# Editing a nanobody against an AKAP7-like phosphoesterase domain

The target is an A-kinase anchor protein 7-like phosphoesterase domain-containing protein from [Myrmecia] bisecta.

Target sequence: MRPTHFLALRLSDKAGVAETIRTVQAALAQHDQLWGSAVVDAKKAHFTLLTLTLATPDAEERALQRMATLSTLGGLTLQLAGLNTLDEGKVLFLDVEQGRSQLMAFANSVQRHFRAAGWKPDFPFVPHVTIAKASQLNKSQKSQMPPFDVARLPSLTVPLVWIGELHLCKMSQERAPQLGFRHALVTAVWP

Starting nanobody: QVQLVESGGGSVQAGGSLRLSCAASGSTDSITAMAWFRQAPGKGREGVAVISSSKSYADAVKGRFTISQDNAKNTLYLQMNSLKPEDTAMYYCAAVDTDLDDKEAFHSAYWAYWGQGTQVTVSS

Predicted starting complex, target first:
Amino acid sequence: MRPTHFLALRLSDKAGVAETIRTVQAALAQHDQLWGSAVVDAKKAHFTLLTLTLATPDAEERALQRMATLSTLGGLTLQLAGLNTLDEGKVLFLDVEQGRSQLMAFANSVQRHFRAAGWKPDFPFVPHVTIAKASQLNKSQKSQMPPFDVARLPSLTVPLVWIGELHLCKMSQERAPQLGFRHALVTAVWP
Amino acid sequence: QVQLVESGGGSVQAGGSLRLSCAASGSTDSITAMAWFRQAPGKGREGVAVISSSKSYADAVKGRFTISQDNAKNTLYLQMNSLKPEDTAMYYCAAVDTDLDDKEAFHSAYWAYWGQGTQVTVSS
């Protein structure tokens, strides 16, 4: 079954994040036209902690109730810095330096919490803020896509960001230019 | 929280040996695996050796490098023999508290804790 929702730490309102992503995306497009076509919407920057299939409003409500029982932790202070890849070079992302271990520990605890309630999470959590991905392209384009070398891109650092909210987000089925988070229910269940 | 501090780097001629150390401190009870990664200038950070319930090595270092661990002192080692100029890199110690499969273990993105690195330079 396809996921319908995900738990996210949203970065869209954090100073400098979208700007940093767009700077990298512009540099990427200068180096490779296919990768330039593979960029994602920088205004939707986030970390996905796990995906969920919530087929009914009752399932959504149970997921929100499960979120409300998460252990309280302090907020996360993160420095988004560095570029890395996943999926054999097919996903380019902005990495995490400061706060990496705290973010991973929190994400893993959320996944364990939901697994205990019967939801099967994606494992393992990898901190990544997507910049570009080959799945944005059609099959013909993907077959021609060279591996990307992150050393060809500028090394940028986003200022420290503070994250104090965990969001349950509903996936959009709109076309790519209009794909967006559907805000099902936004709950600040933040450590 | 876990802190990792590498030491033992330096310069050596090809064919020489070095032993790297990584001291782990803090909340080490939950650590399930440790590893050495390396990064040459202009390249990505690559896995060198991983220790968990077993030991695994990158093809480029098999038979030359040995990873080991002193659990009583939370110290990770990398014995590097028959060093080559292409082994020149910044070497990083890494640790993780989740289970990783073989493919994940050699990819830097899956590791939670990192040291600052120690430089190894191998001259011809």

The target's site spans a helix (R100, S101, M104, N108), strand residues (N84, T85, L86, F93) and loops (E88, P124, V126). Residues are numbered sequentially along each chain, without an antibody scheme. Edits are to the nanobody, in CDR3 unless noted. All structures and outcomes come from computation, not experiment.

## 1. W111→Y

Problem: W111 makes a backbone hydrogen bond with target R100. Is W111→Y predicted to be a weaker or stronger partner?

Solution: Stronger, it appears, and it becomes the running best. The same bond persists, so contacts do not explain the gain. The smaller ring may suit the loop's shape.

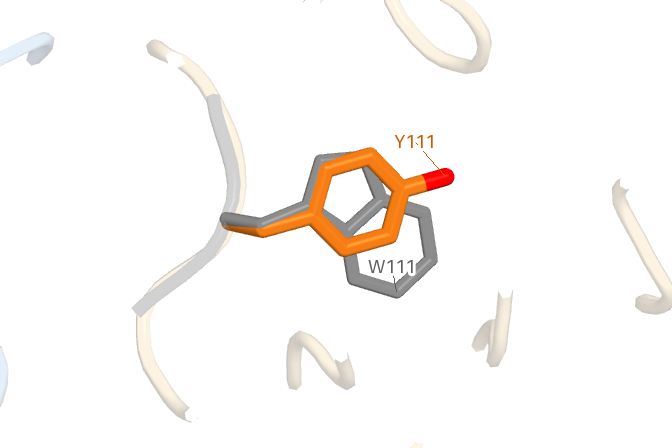
W111→Y, with no target residue near enough to draw; close-ups show old side chains gray, new ones orange and target residues blue. Here and below, any dashes link polar atoms that lie close in one sampled model; a bond that most other predictions lack is treated as absent in the text.

## 2. A109→K/Y111→F

Problem: Both residues make backbone hydrogen bonds with target R100. Verdict on A109→K/Y111→F?

Solution: Predicted to be highly detrimental, with no reliable pose. Lysine may crowd the site or be repelled by R100, but the lost tyrosine hydroxyl could also matter.

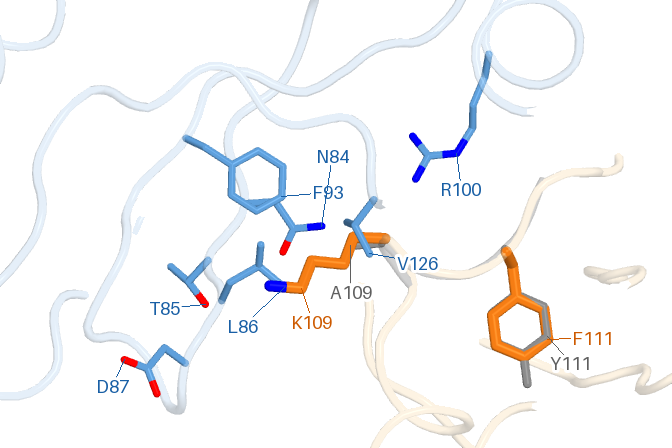
A109→K/Y111→F overlaid on the earlier pose, near target N84, L86, F93 and R100.

## 3. A112→Y

Problem: A112 rests against target M104. Does A112→Y compromise recognition?

Solution: Yes, severely, in the prediction. The nanobody finds no convincing placement, probably because a ring cannot fit where a methyl group meets the helix.

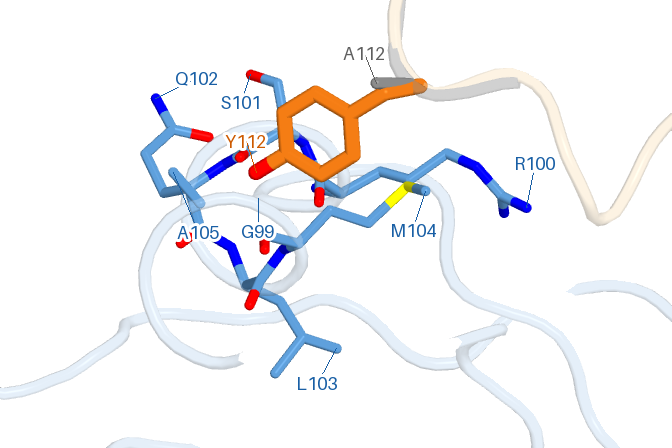
A112→Y overlaid on the earlier pose, beside target R100, S101 and M104.

## 4. D97→Q

Problem: D97 has no lasting target contact. Is D97→Q deleterious to binding?

Solution: No, it is predicted to be neutral and is not kept. Glutamine makes no stable contact either, so the charge seems unimportant.

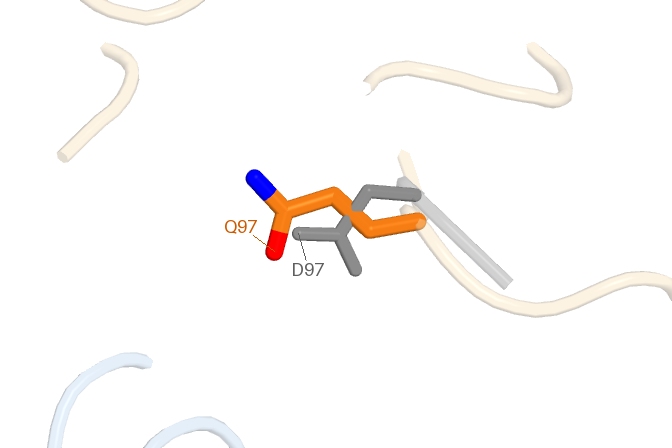
D97→Q, with no target residue within drawing range.

## 5. A112→I

Problem: A112 lies against target M104. What binding outcome is expected for A112→I?

Solution: Likely far below the running best, with no dependable pose. Isoleucine is hydrophobic enough for methionine, so, as with tyrosine, bulk is the probable obstacle.

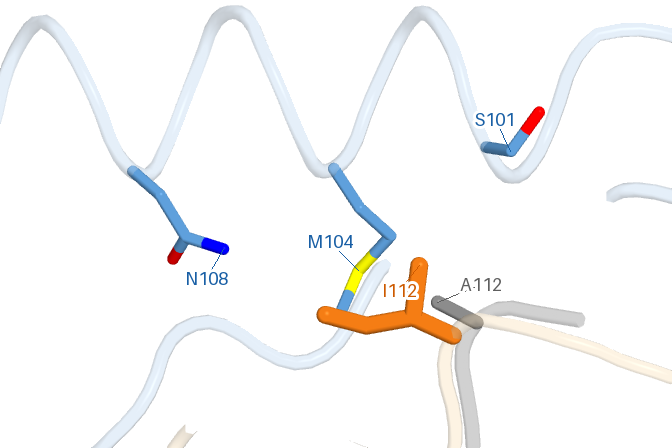
A112→I near target S101, M104 and N108.

## 6. H107→S

Problem: H107 hydrogen-bonds to the backbone of target T85. Does H107→S help, hurt or do neither?

Solution: It is predicted to hurt. Serine holds no steady contact, presumably being too short to reach the strand. New packing of nanobody A109 against target F93 does not compensate.

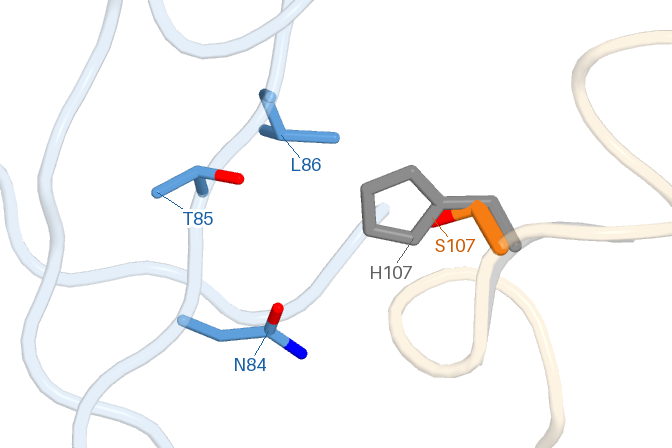
H107→S beside target N84, T85 and L86.

## 7. Y111→I

Problem: Y111 keeps the backbone hydrogen bond with target R100. Is Y111→I a weaker or stronger partner?

Solution: Much weaker, the model suggests, with no trustworthy pose. Though the bond involves backbone, the side chain seems to matter, perhaps because a ring supports the loop.

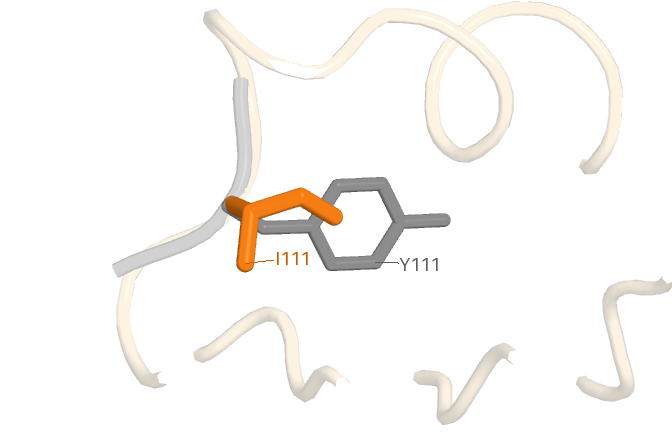
Y111→I overlaid on the earlier pose, with no target residue near enough to show.

## 8. E104→Q

Problem: E104 only grazes target P124. Verdict on E104→Q?

Solution: Predicted to be beneficial, and it joins W111→Y in the running best. The contact remains marginal and does not account for the gain. A neutral amide may be easier than a charge to place beside nonpolar proline.

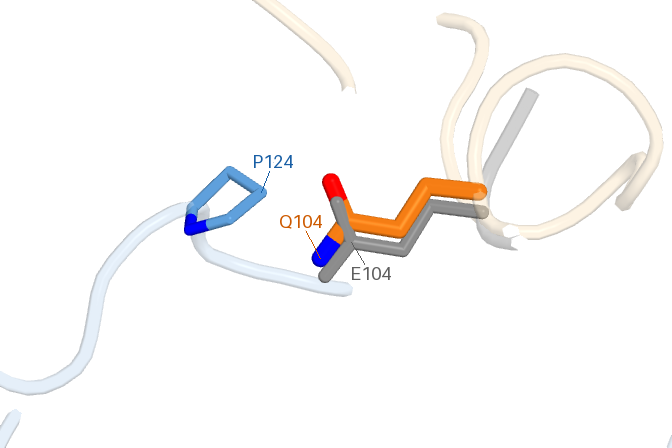
E104→Q next to target P124.

## 9. L100→M/K103→G

Problem: L100 brushes target P124, and K103 forms a salt bridge with target E88. Does L100→M/K103→G compromise recognition?

Solution: Yes, predicted recognition drops sharply, and no credible pose emerges. Glycine cannot form the salt bridge and may loosen the loop, but methionine's share cannot be separated.

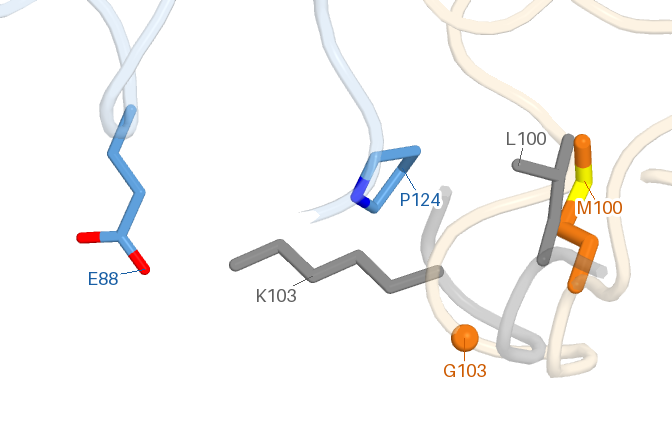
L100→M/K103→G overlaid on the earlier pose, with target E88 and P124.

## 10. Y111→V

Problem: Y111 meets target R100 through a backbone hydrogen bond. Is Y111→V deleterious to binding?

Solution: Yes, strongly so in the model, which gives no settled pose. Like isoleucine, valine lacks a ring and branches near the backbone; either feature might distort the loop.

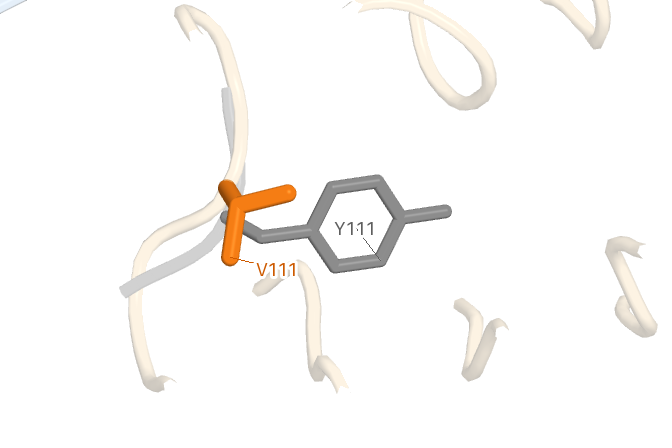
Y111→V, with no target residue close enough to appear.

## 11. Y110→G

Problem: Y110 packs against target L86 and V126. What binding outcome is expected for Y110→G?

Solution: Likely greatly impaired. Glycine only skims target R100 and M104, and the salt bridge from nanobody K103 to target E88 disappears. Nanobody T98 now meets target N108, while nanobody D99 and D101 meet target P124. Removing the ring appears to rearrange the interface and forfeit a hydrophobic anchor.

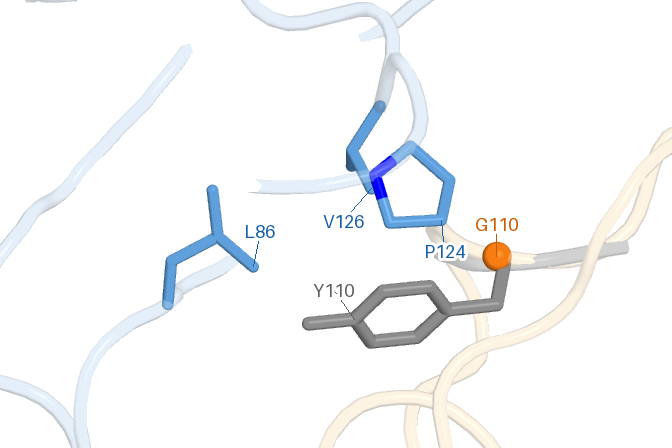
Y110→G facing target L86, P124 and V126.

## 12. Y110→Q

Problem: Y110 covers target L86 and V126. Does Y110→Q help, hurt or do neither?

Solution: It hurts badly in the prediction, leaving the pose uncertain. A flexible, polar side chain is probably a poor substitute for a flat ring on this greasy patch.

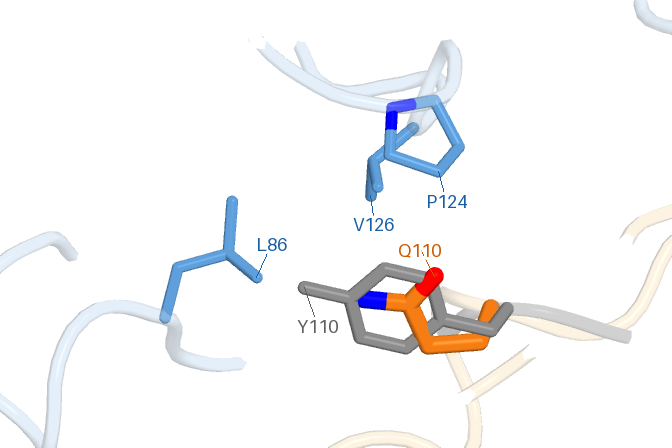
Y110→Q near target L86, P124 and V126.

## 13. Y110→D

Problem: Y110 contacts the nonpolar target residues L86 and V126. Is Y110→D a weaker or stronger partner?

Solution: Far weaker, by prediction, with no reliable placement. Aspartate likely loses the ring's packing and brings a charge that is costly to bury.

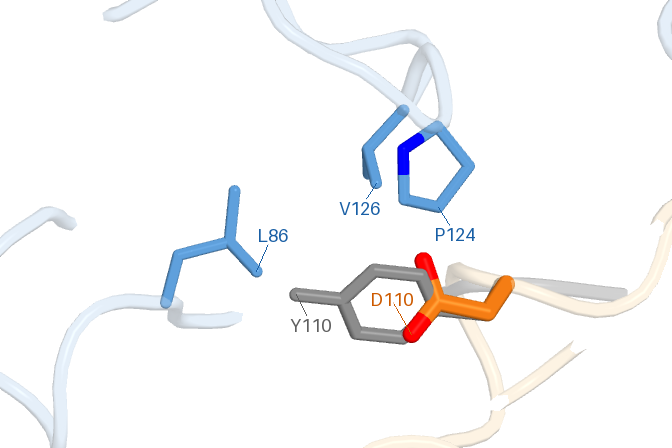
Y110→D overlaid on the earlier pose, by target L86, P124 and V126.

## 14. T32→K/S108→N

Problem: T32, in CDR1, has no stable target contact, while S108 hydrogen-bonds to target N84. Verdict on T32→K/S108→N?

Solution: Predicted to be beneficial, so both edits enter the running best. K32 also lacks a stable contact, and the new asparagine retains the bond to target N84. Two amides may pair well, but neither edit can be credited alone.

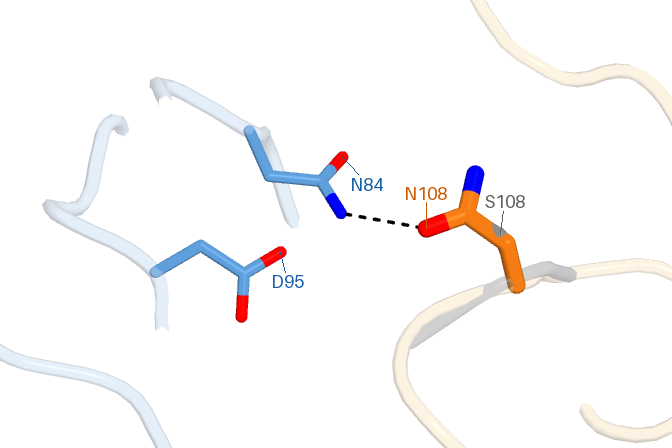
S108→N beside target N84 and D95.

## 15. D97→Q

Problem: In the current running best, D97 lightly touches target N108. Does D97→Q compromise recognition here?

Solution: No, predicted recognition is essentially unchanged, and D97 stays. Glutamine loses the faint contact, which seems to contribute little.

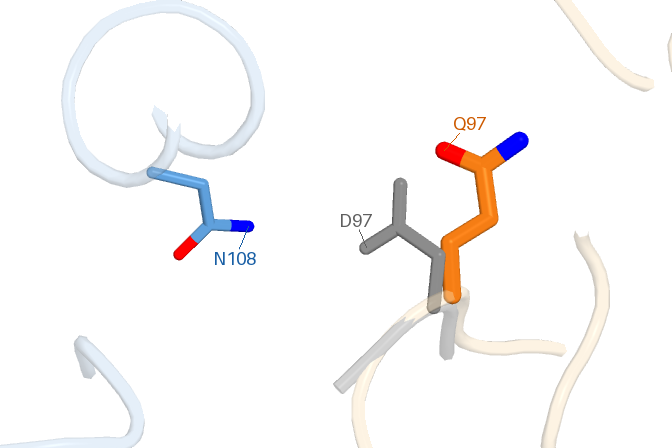
D97→Q near target N108.

## 16. N108→Y

Problem: Nanobody N108 hydrogen-bonds to target N84. Is N108→Y deleterious to binding?

Solution: Yes, it is predicted to be very deleterious. Yet tyrosine packs against and hydrogen-bonds to target N84 and D95, and nanobody D97 gains a hydrogen bond to target N108. These added contacts leave the loss unexplained; the ring may strain the fit.

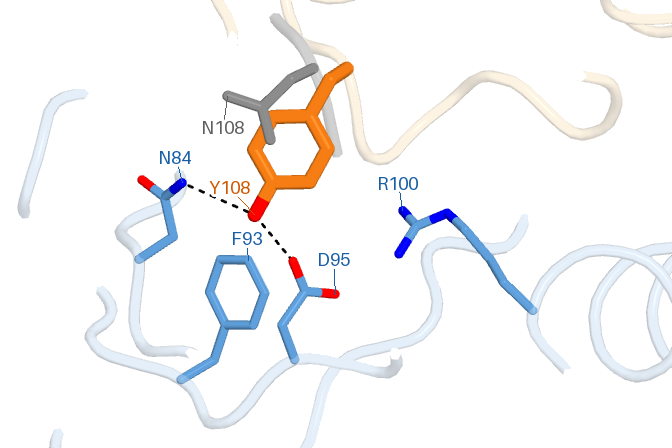
N108→Y among target N84, F93, D95 and R100.

## 17. L100→F/N108→S

Problem: L100 now packs against target P124, and nanobody N108 bonds to target N84. What binding outcome is expected for L100→F/N108→S?

Solution: Likely much impaired. Serine keeps the bond, but the pose shifts, F100 has no lasting contact, and nanobody Y110 loses its packing on target P124. Serine was workable earlier, which casts suspicion on phenylalanine without isolating it.

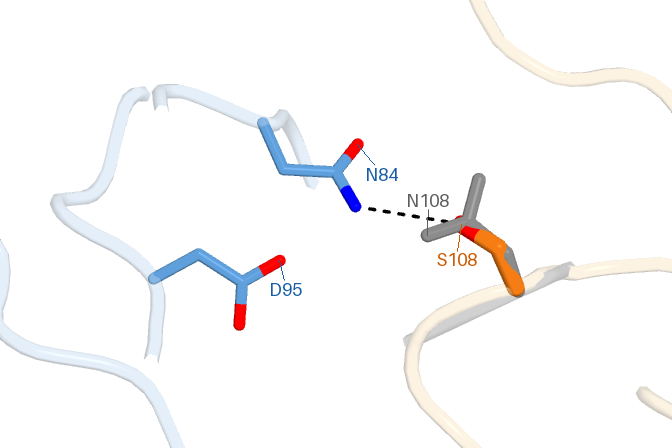
N108→S beside target N84 and D95.

## 18. D102→E

Problem: D102 makes no consistent target contact. Does D102→E help, hurt or do neither?

Solution: It is predicted to be neutral and is not kept. Glutamate preserves the charge and likewise finds no steady partner.

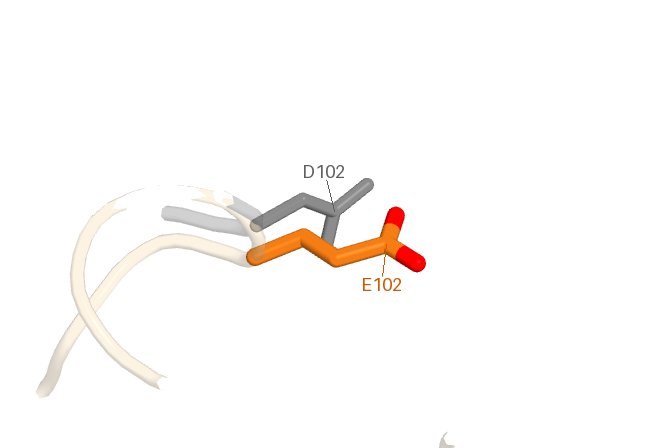
D102→E, with no target residue in drawing range.

## What the target wants

The best design is mutant 14, carrying T32→K/E104→Q/S108→N/W111→Y. It is predicted to bind far better than the start, with moderate confidence in the interface.

Final nanobody: QVQLVESGGGSVQAGGSLRLSCAASGSTDSIKAMAWFRQAPGKGREGVAVISSSKSYADAVKGRFTISQDNAKNTLYLQMNSLKPEDTAMYYCAAVDTDLDDKQAFHNAYYAYWGQGTQVTVSS

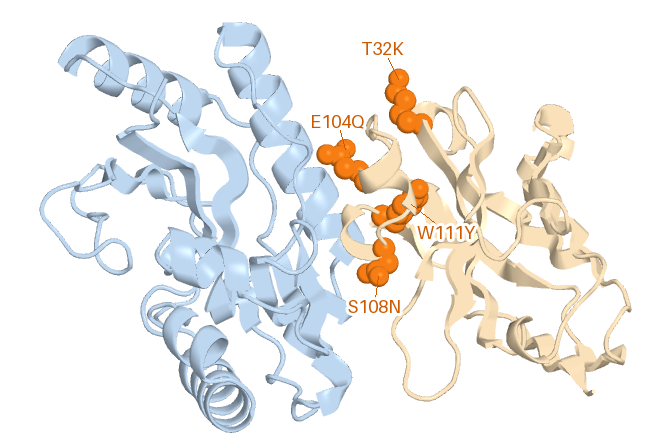
The final complex, target pale blue and nanobody pale orange, with changed side chains as orange spheres.

The predictions favor an interface carried by nanobody residues 107 to 113. Along the target's strand, they prefer H107 bonding to the T85 backbone and a compact polar residue at 108 facing N84. The target's L86, P124 and V126 patch calls for the nanobody's Y110 ring, with L100 and neutral Q104 also against P124.

At the target's helix, nanobody A109 and Y111 make backbone hydrogen bonds with R100, small A112 fits against M104, and Y113 lies on S101. Position 111 appears to need a ring, preferably tyrosine. The salt bridge from nanobody K103 to target E88 is not among the final contacts, so its importance is uncertain.

The predictions disfavor bulk at nanobody positions 108 and 112, serine at 107, glycine, glutamine or aspartate at 110, and branched aliphatic residues at 111. Positions 97 and 102 tolerate the mild changes tried.